# Recognizing a helical surface of 6-carboxy-5,6,7,8-tetrahydropterin synthase

An exposed helical surface poses a mixed chemical problem: a binder must cover its nonpolar patches while accommodating the polar and charged groups between them. Here the surface, bordered by a proline-containing loop, belonged to 6-carboxy-5,6,7,8-tetrahydropterin synthase from Planctomycetota, and the binder was a nanobody.

Target sequence: MFTITVQSTFSAAHALSIAGQKETLHGHDFVTTVEIQGDRLDQDGLVCDFHTAKAALEAILDEFNNSNLNEIGPFNQPAGGINPTAENIAKYIYSEMHSRLDAALEPHAKVTAVSVTESPGCATTYRP

Starting nanobody: QVQLQESGGGLVQPGGSLRLSCAASGFTFSSHKMYWVRQAPEKGLEWVSTIHGDIGWTYYKDSVKGRFTVSRDNAKNTLYLQMNSLKPEDAAQYYCATILFSLVSPREYRGQGTQVTVSS

The two are predicted to dock like this:
């Protein structure tokens, strides 16, 4: 089994609602790492082309970069909506990576994890 | 080849209900977001609802929130829209849609639609 990783960074602000209290808006440089695993290699001896995987990741992160996450699609829902926590950011990025890379990876490989580092030593990993 | 086929439209009275279905084939349904959009006569396409495949998140246009429920059955490759408390302004041709990628290049697919008519 082989695991490949691609990583990129985006800068964004968020204000979380925790225990019914909304934080003051603040920013992070989020580091995102995507893991892709396969037991079989493609015709070129790859799990996935790094450029393909990284381009997909960067396209997703460009939607978040230099933004207020509370104002972007999945996170700008009414009360009871999706809080822009590192956990939910990782889950969203997983879903986007999964759909964008589906044709390139199926059936020999899959996206297996997305990790979001909010600050040094503070990271969340989503494994589907 | 990608195919999307809507069904379940019809004529209802104001306050009535309909359930639309969309049969999907030609792509991995479970990994892709699905959309409901609608078009009234001589108007542009209007987004109604989105549902994620694998994470299950749903979003609604404000005017239908609380009245419409989007759902999916990934085992049957079928998308649903439950429409309750229908109003005359909901009358439209309803389409299911998705976006697929070739590398990072998106391409939108949409079915032929099903007609929803609301009249007293």
């Amino acid at each position: 089994m082989f695991t490949i990783t691609v990583q990129s960074t985006f800068s964004a602000a968020h204000a979380l609602s925790i225990a019914g209290q909304k934080e003051t808006l603040h920013g992070h440089d989020f580091v995102t790492t995507v893991e892709i695993q396969g037991d079989r290699l493609d015709q070129d001896g790859l799990v996935c082309d790094f450029h393909t995987a990284k381009a997909a990741l960067e396209a997703i992160l460009d939607e978040f970069n230099n933004s207020n996450l509370n104002e972007i699609g999945p996170f700008n829902q009414p009360a009871g909506g999706i809080n822009p926590t590192a956990e939910n950011i990782a889950k969203y990025i997983y879903s986007e990576m999964h759909s964008r890379l589906d044709a390139a990876l199926e059936p020999h490989a899959k996206v297996t994890a997305v990790s979001v580092t909010e600050s040094p030593g503070c990271a969340t990993t989503y494994r589907p | 080849q990608v195919q999307l086929q809507e069904s379940g439209g019809g004529l209802v009275q104001p306050g009535g209900s309909l359930r639309l279905s969309c049969a999907a084939s030609g792509f991995t349904f479970s990994s892709h977001k699905m959309y409901w959009v609608r078009q009234a006569p001589e108007k542009g396409l209007e987004w109604v609802s989105t549902i994620h495949g694998d994470i299950g998140w749903t979003y609604y246009k404000d005017s239908v929130k609380g009245r419409f429920t989007v759902s999916r059955d990934n085992a049957k490759n079928t998308l649903y829209l439950q429409m309750n408390s229908l109003k005359p302004e909901d009358a439209a041709q309803y389409y299911c849609a998705t976006i697929l990628f070739s590398l990072v290049s998106p391409r939108e697919y949409r079915g032929q639609g099903t007609q929803v008519t609301v009249s007293s």

All structures and changes in binding were computed, and none was checked by experiment. Residues are numbered sequentially along each chain, not by an antibody scheme. Each mutant was made from the running best, initially the starting nanobody, and compared with it.

## 1. Positions 31 and 101

The first mutant changed S to K at position 31 and F to D at position 101. The serine had rested against target H98, the phenylalanine against target R100. Predicted binding was weaker. No reliable pose emerged, so contacts could not explain the loss.

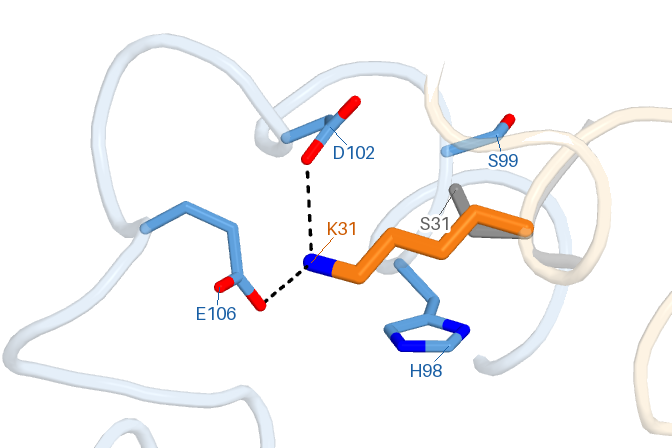
S to K at position 31, with the old side chain gray, the new one orange, and target H98, S99, D102 and E106 blue. In every panel, a dashed line is a polar contact in that particular model; only those that persist from model to model count as bonds in the text.

## 2. Positions 55 and 59

In CDR2, I to V at position 55 accompanied Y to W at position 59. The isoleucine had touched target K91 and S95, the tyrosine target P74 and Q77. The mutant ranked worse. Although the tryptophan also reached target G73, the shorter valine lost S95, which may have outweighed that gain.

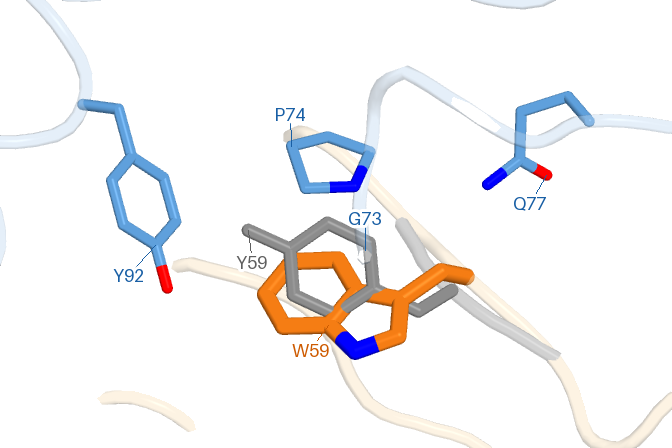
Y to W at position 59 near target G73, P74, Q77 and Y92, with the old binder superimposed on the new pose.

## 3. Positions 31, 59 and 101

S to K at position 31 returned, with Y to F at position 59 and F to R at position 101. The old residues had contacted target H98, the P74 loop and R100, respectively. The modelled interface deteriorated. The lysine formed salt bridges with target D102 and E106, but the arginine brought positive charge beside R100, a plausible penalty.

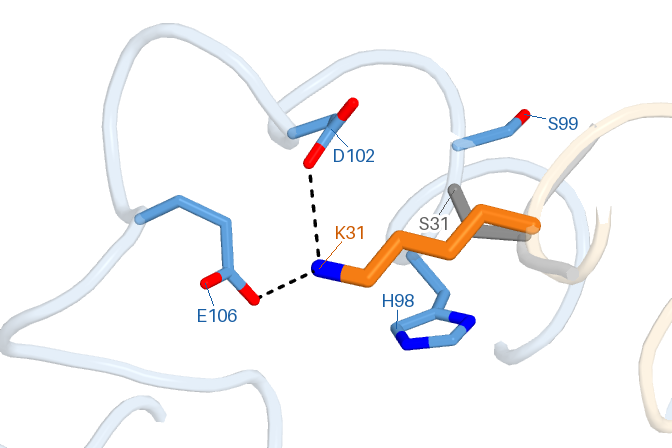
S to K at position 31 beside target H98, S99, D102 and E106.

## 4. Positions 54 and 57

This mutant combined D to L at position 54 with W to I at position 57. The aspartate had hydrogen-bonded to target S95 and H98, while the tryptophan had spanned target P74, I82, N88, K91 and Y92. Predicted binding was far weaker. No dependable pose was obtained, although isoleucine seemed unlikely to replace so broad an aromatic surface.

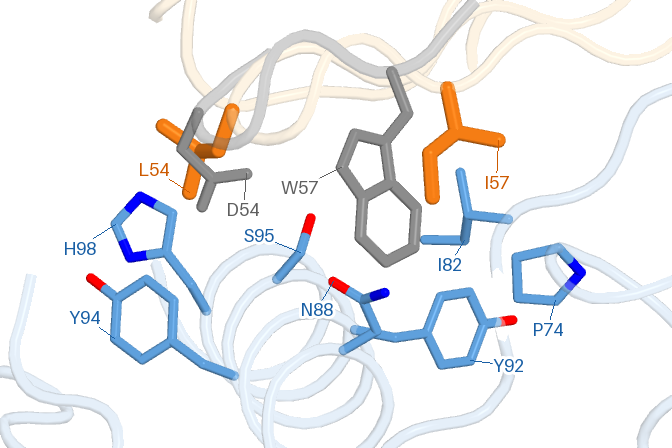
W to I at position 57 and D to L at position 54 among target P74, I82, Y92, S95 and H98.

## 5. Positions 54 and 101

D to V at position 54 removed the carboxylate beside target S95 and H98, and F to W at position 101 enlarged the ring against target R100. The pair was predicted to stabilize the complex and became the running best. The valine packed against target Y94, S95 and H98, the tryptophan kept R100, and binder S31 gained a hydrogen bond to H98. Valine probably cost less to desolvate than aspartate, but either substitution could have helped.

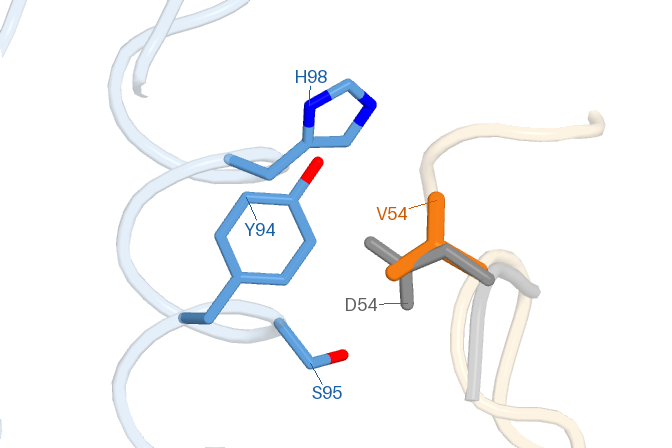
D to V at position 54 with target Y94, S95 and H98.

## 6. Positions 32 and 105

H to N at position 32 was paired with S to G at position 105. The histidine had leaned on target S99, whereas the serine had no lasting partner. The mutant ranked worse. The asparagine hydrogen-bonded to S99, but binder K65 lost its bond to the backbone of target P78. The cause remained unclear.

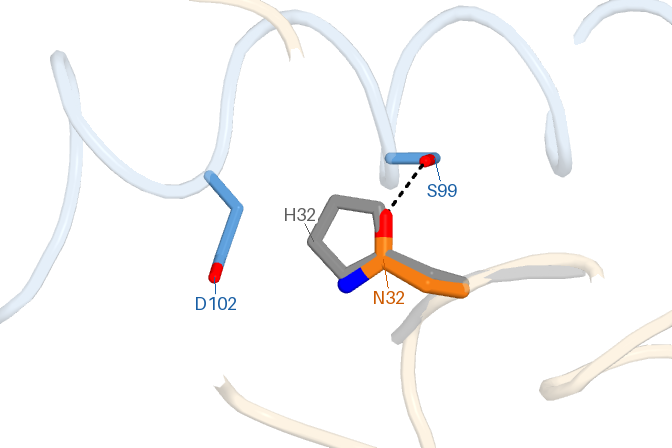
H to N at position 32 near target S99 and D102.

## 7. Positions 54 and 101

Next came V to G at position 54 and W to Y at position 101. The valine had covered target Y94, S95 and H98, and the tryptophan had met target R100. The modelled interface deteriorated. The tyrosine hydrogen-bonded to R100, but the glycine made no persistent contact, suggesting that the vacated patch mattered.

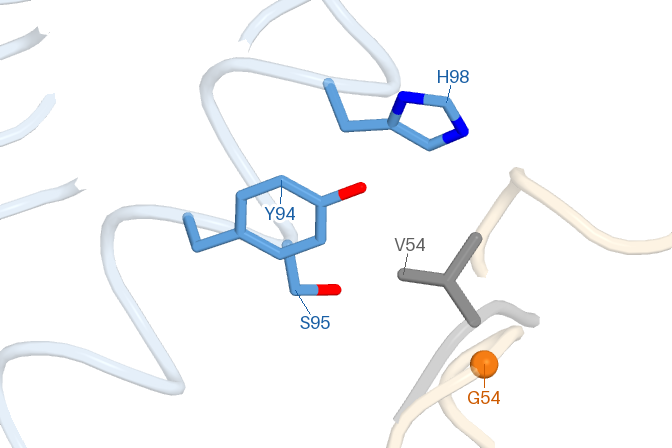
V to G at position 54 opposite target Y94, S95 and H98.

## 8. Positions 32 and 52

H to N at position 32 reappeared with H to V at position 52. Binder H32 had touched target S99, while binder H52 had packed against target Y92 and hydrogen-bonded to S95. Predicted binding was stronger, and both substitutions were carried forward. The asparagine only grazed S99. The new valine retained Y92, and the backbone of binder V54 now bonded to S95. A smaller residue at 52 may have let the main chain take over this polar role.

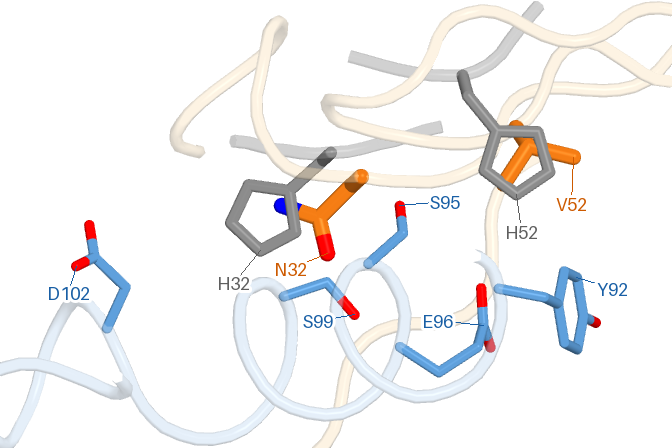
H to V at position 52 and H to N at position 32 with target Y92, S95, E96, S99 and D102.

## 9. Positions 103 and 106

L to G at position 103 and P to S at position 106 altered CDR3 residues that lacked consistent target contacts. Predicted binding was essentially unchanged, and the running best was retained. Neither replacement engaged the target, which probably explained the tolerance.

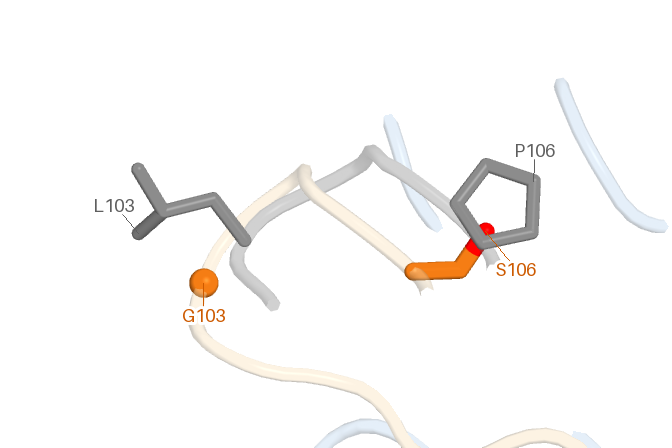
L to G at position 103 and P to S at position 106, with no target residue near enough to draw.

## 10. Positions 32 and 52

N to T at position 32 came with V to I at position 52. The asparagine had brushed target S99, and the valine had sat against target Y92. The pair was predicted to destabilize the complex. The threonine remained peripheral, while the isoleucine reached target P74 as well as Y92. Crowding was possible, but the contacts showed no clear defect.

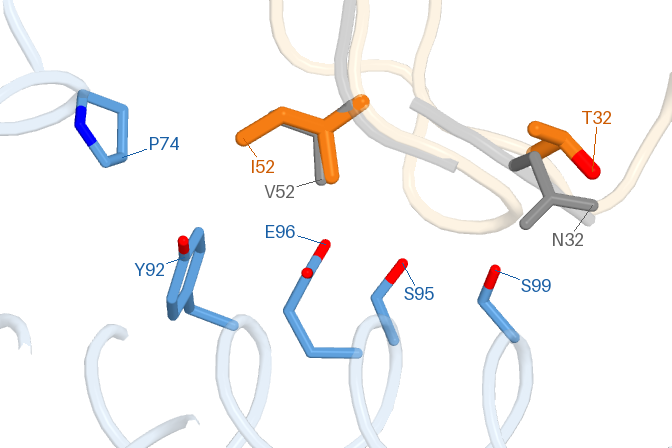
V to I at position 52 and N to T at position 32 near target P74, Y92 and S99.

## 11. Positions 59, 101 and 104

The substitutions were Y to T at position 59, W to Q at position 101 and V to Y at position 104. On the target, the tyrosine had contacted G73 and P74, the tryptophan A59 and R100, and the valine A55. The mutant ranked far worse. The threonine traded target G73 for Q77, and the other replacements lost their alanine partners. Reduced nonpolar packing was the likely cause.

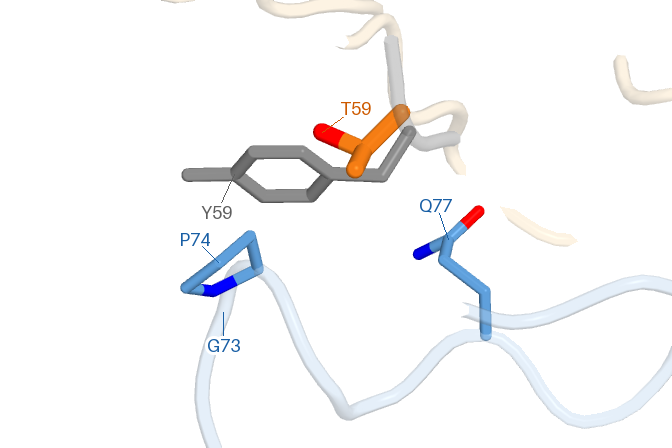
Y to T at position 59 beside target G73, P74 and Q77.

## 12. Positions 52 and 54

V to F at position 52 and V to R at position 54 replaced the valines lying along target Y92, Y94, S95 and H98. Predicted binding was weaker. The phenylalanine kept Y92 and the arginine hydrogen-bonded to H98, but position 54 lost Y94 and S95, including its backbone bond. The bulkier side chains may have held CDR2 off the helix.

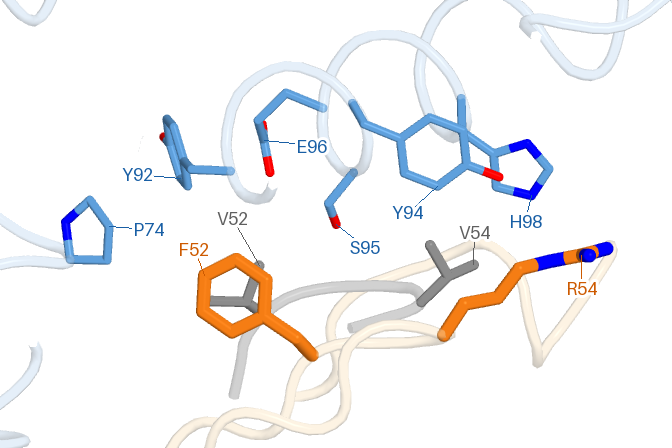
V to R at position 54 and V to F at position 52 with target Y92, Y94, S95 and H98.

## 13. Positions 52, 101 and 104

This mutant carried V to H at position 52, W to Y at position 101 and V to T at position 104. Their target partners had been Y92, then A59 and R100, and A55, respectively. It ranked worse. The histidine bonded to target S95 and the tyrosine to R100, while the threonine kept A55. However, the A59 contact and binder V54's backbone bond disappeared, losses the new bonds apparently did not repay.

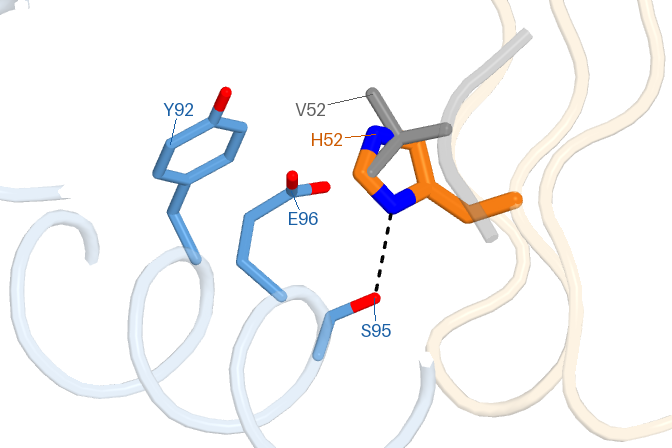
V to H at position 52 near target Y92, S95 and E96.

## 14. Positions 54 and 59

V to L at position 54 accompanied Y to N at position 59. The valine had met target Y94, S95 and H98, and the tyrosine target G73 and P74. The modelled interface deteriorated sharply. The leucine kept the backbone bond to S95 but no longer packed against it. The asparagine left G73 and P74 and hydrogen-bonded to target N76 and Q77, probably a poor exchange for a ring against proline.

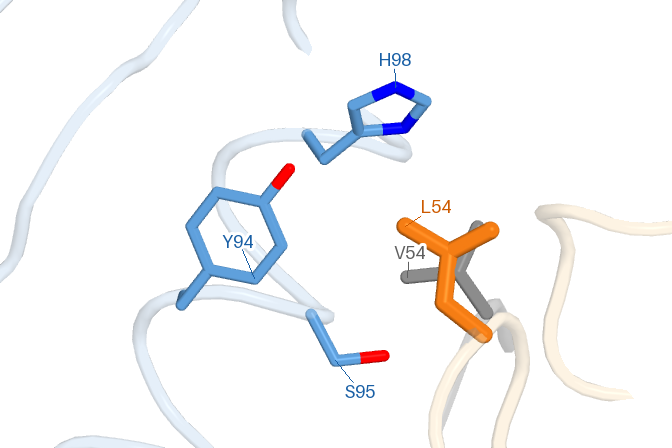
V to L at position 54 beside target Y94, S95 and H98.

## 15. Positions 99, 105 and 106

In CDR3, I to E at position 99 joined S to G at position 105 and P to S at position 106. None of the old residues had held a stable target contact. Predicted binding was far stronger, making this the running best. The replacements gained no favorable contacts, and the glutamate even lay near the like-charged target E63. Binder W101, however, now also packed against target A55 and A56. A reshaped loop may have seated it better, though no single substitution could be credited.

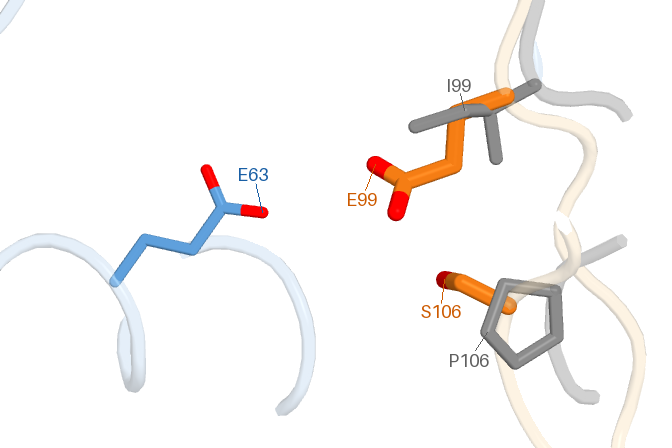
I to E at position 99 and P to S at position 106 with target E63.

## What the target favored

Mutant 15 was the best design overall, with far stronger predicted binding than the start. It carried N32, V52, V54, E99, W101, G105 and S106.

Final nanobody: QVQLQESGGGLVQPGGSLRLSCAASGFTFSSNKMYWVRQAPEKGLEWVSTIVGVIGWTYYKDSVKGRFTVSRDNAKNTLYLQMNSLKPEDAAQYYCATELWSLVGSREYRGQGTQVTVSS

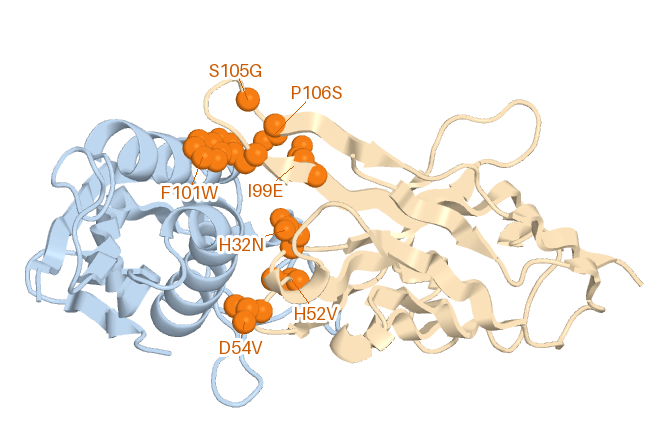
The final complex, with the target pale blue, the binder pale orange and side chains differing from the start as orange spheres.

The predictions favored close nonpolar packing, although substitutions always came in groups, so individual preferences remained inferences. In CDR2, compact valines at 52 and 54 suited the target helix from Y92 to H98, with the binder backbone hydrogen-bonding to S95 and binder I55 packing alongside. Broad aromatic residues flanked them: binder W57 bridged the target's loop and helix, binder Y59 covered target G73 and P74, and binder W101 lay across target A55, A56, A59 and R100. Binder K33 supplied a salt bridge to target E96, and CDR3 residues without direct contacts appeared to matter through loop shape.

The predictions disfavored mutants with glycine, leucine or arginine at 54, residues larger than valine at 52, lysine at 31, or any tested replacement of binder W57, Y59 or W101. New side-chain hydrogen bonds repeatedly failed to compensate for lost packing in the models.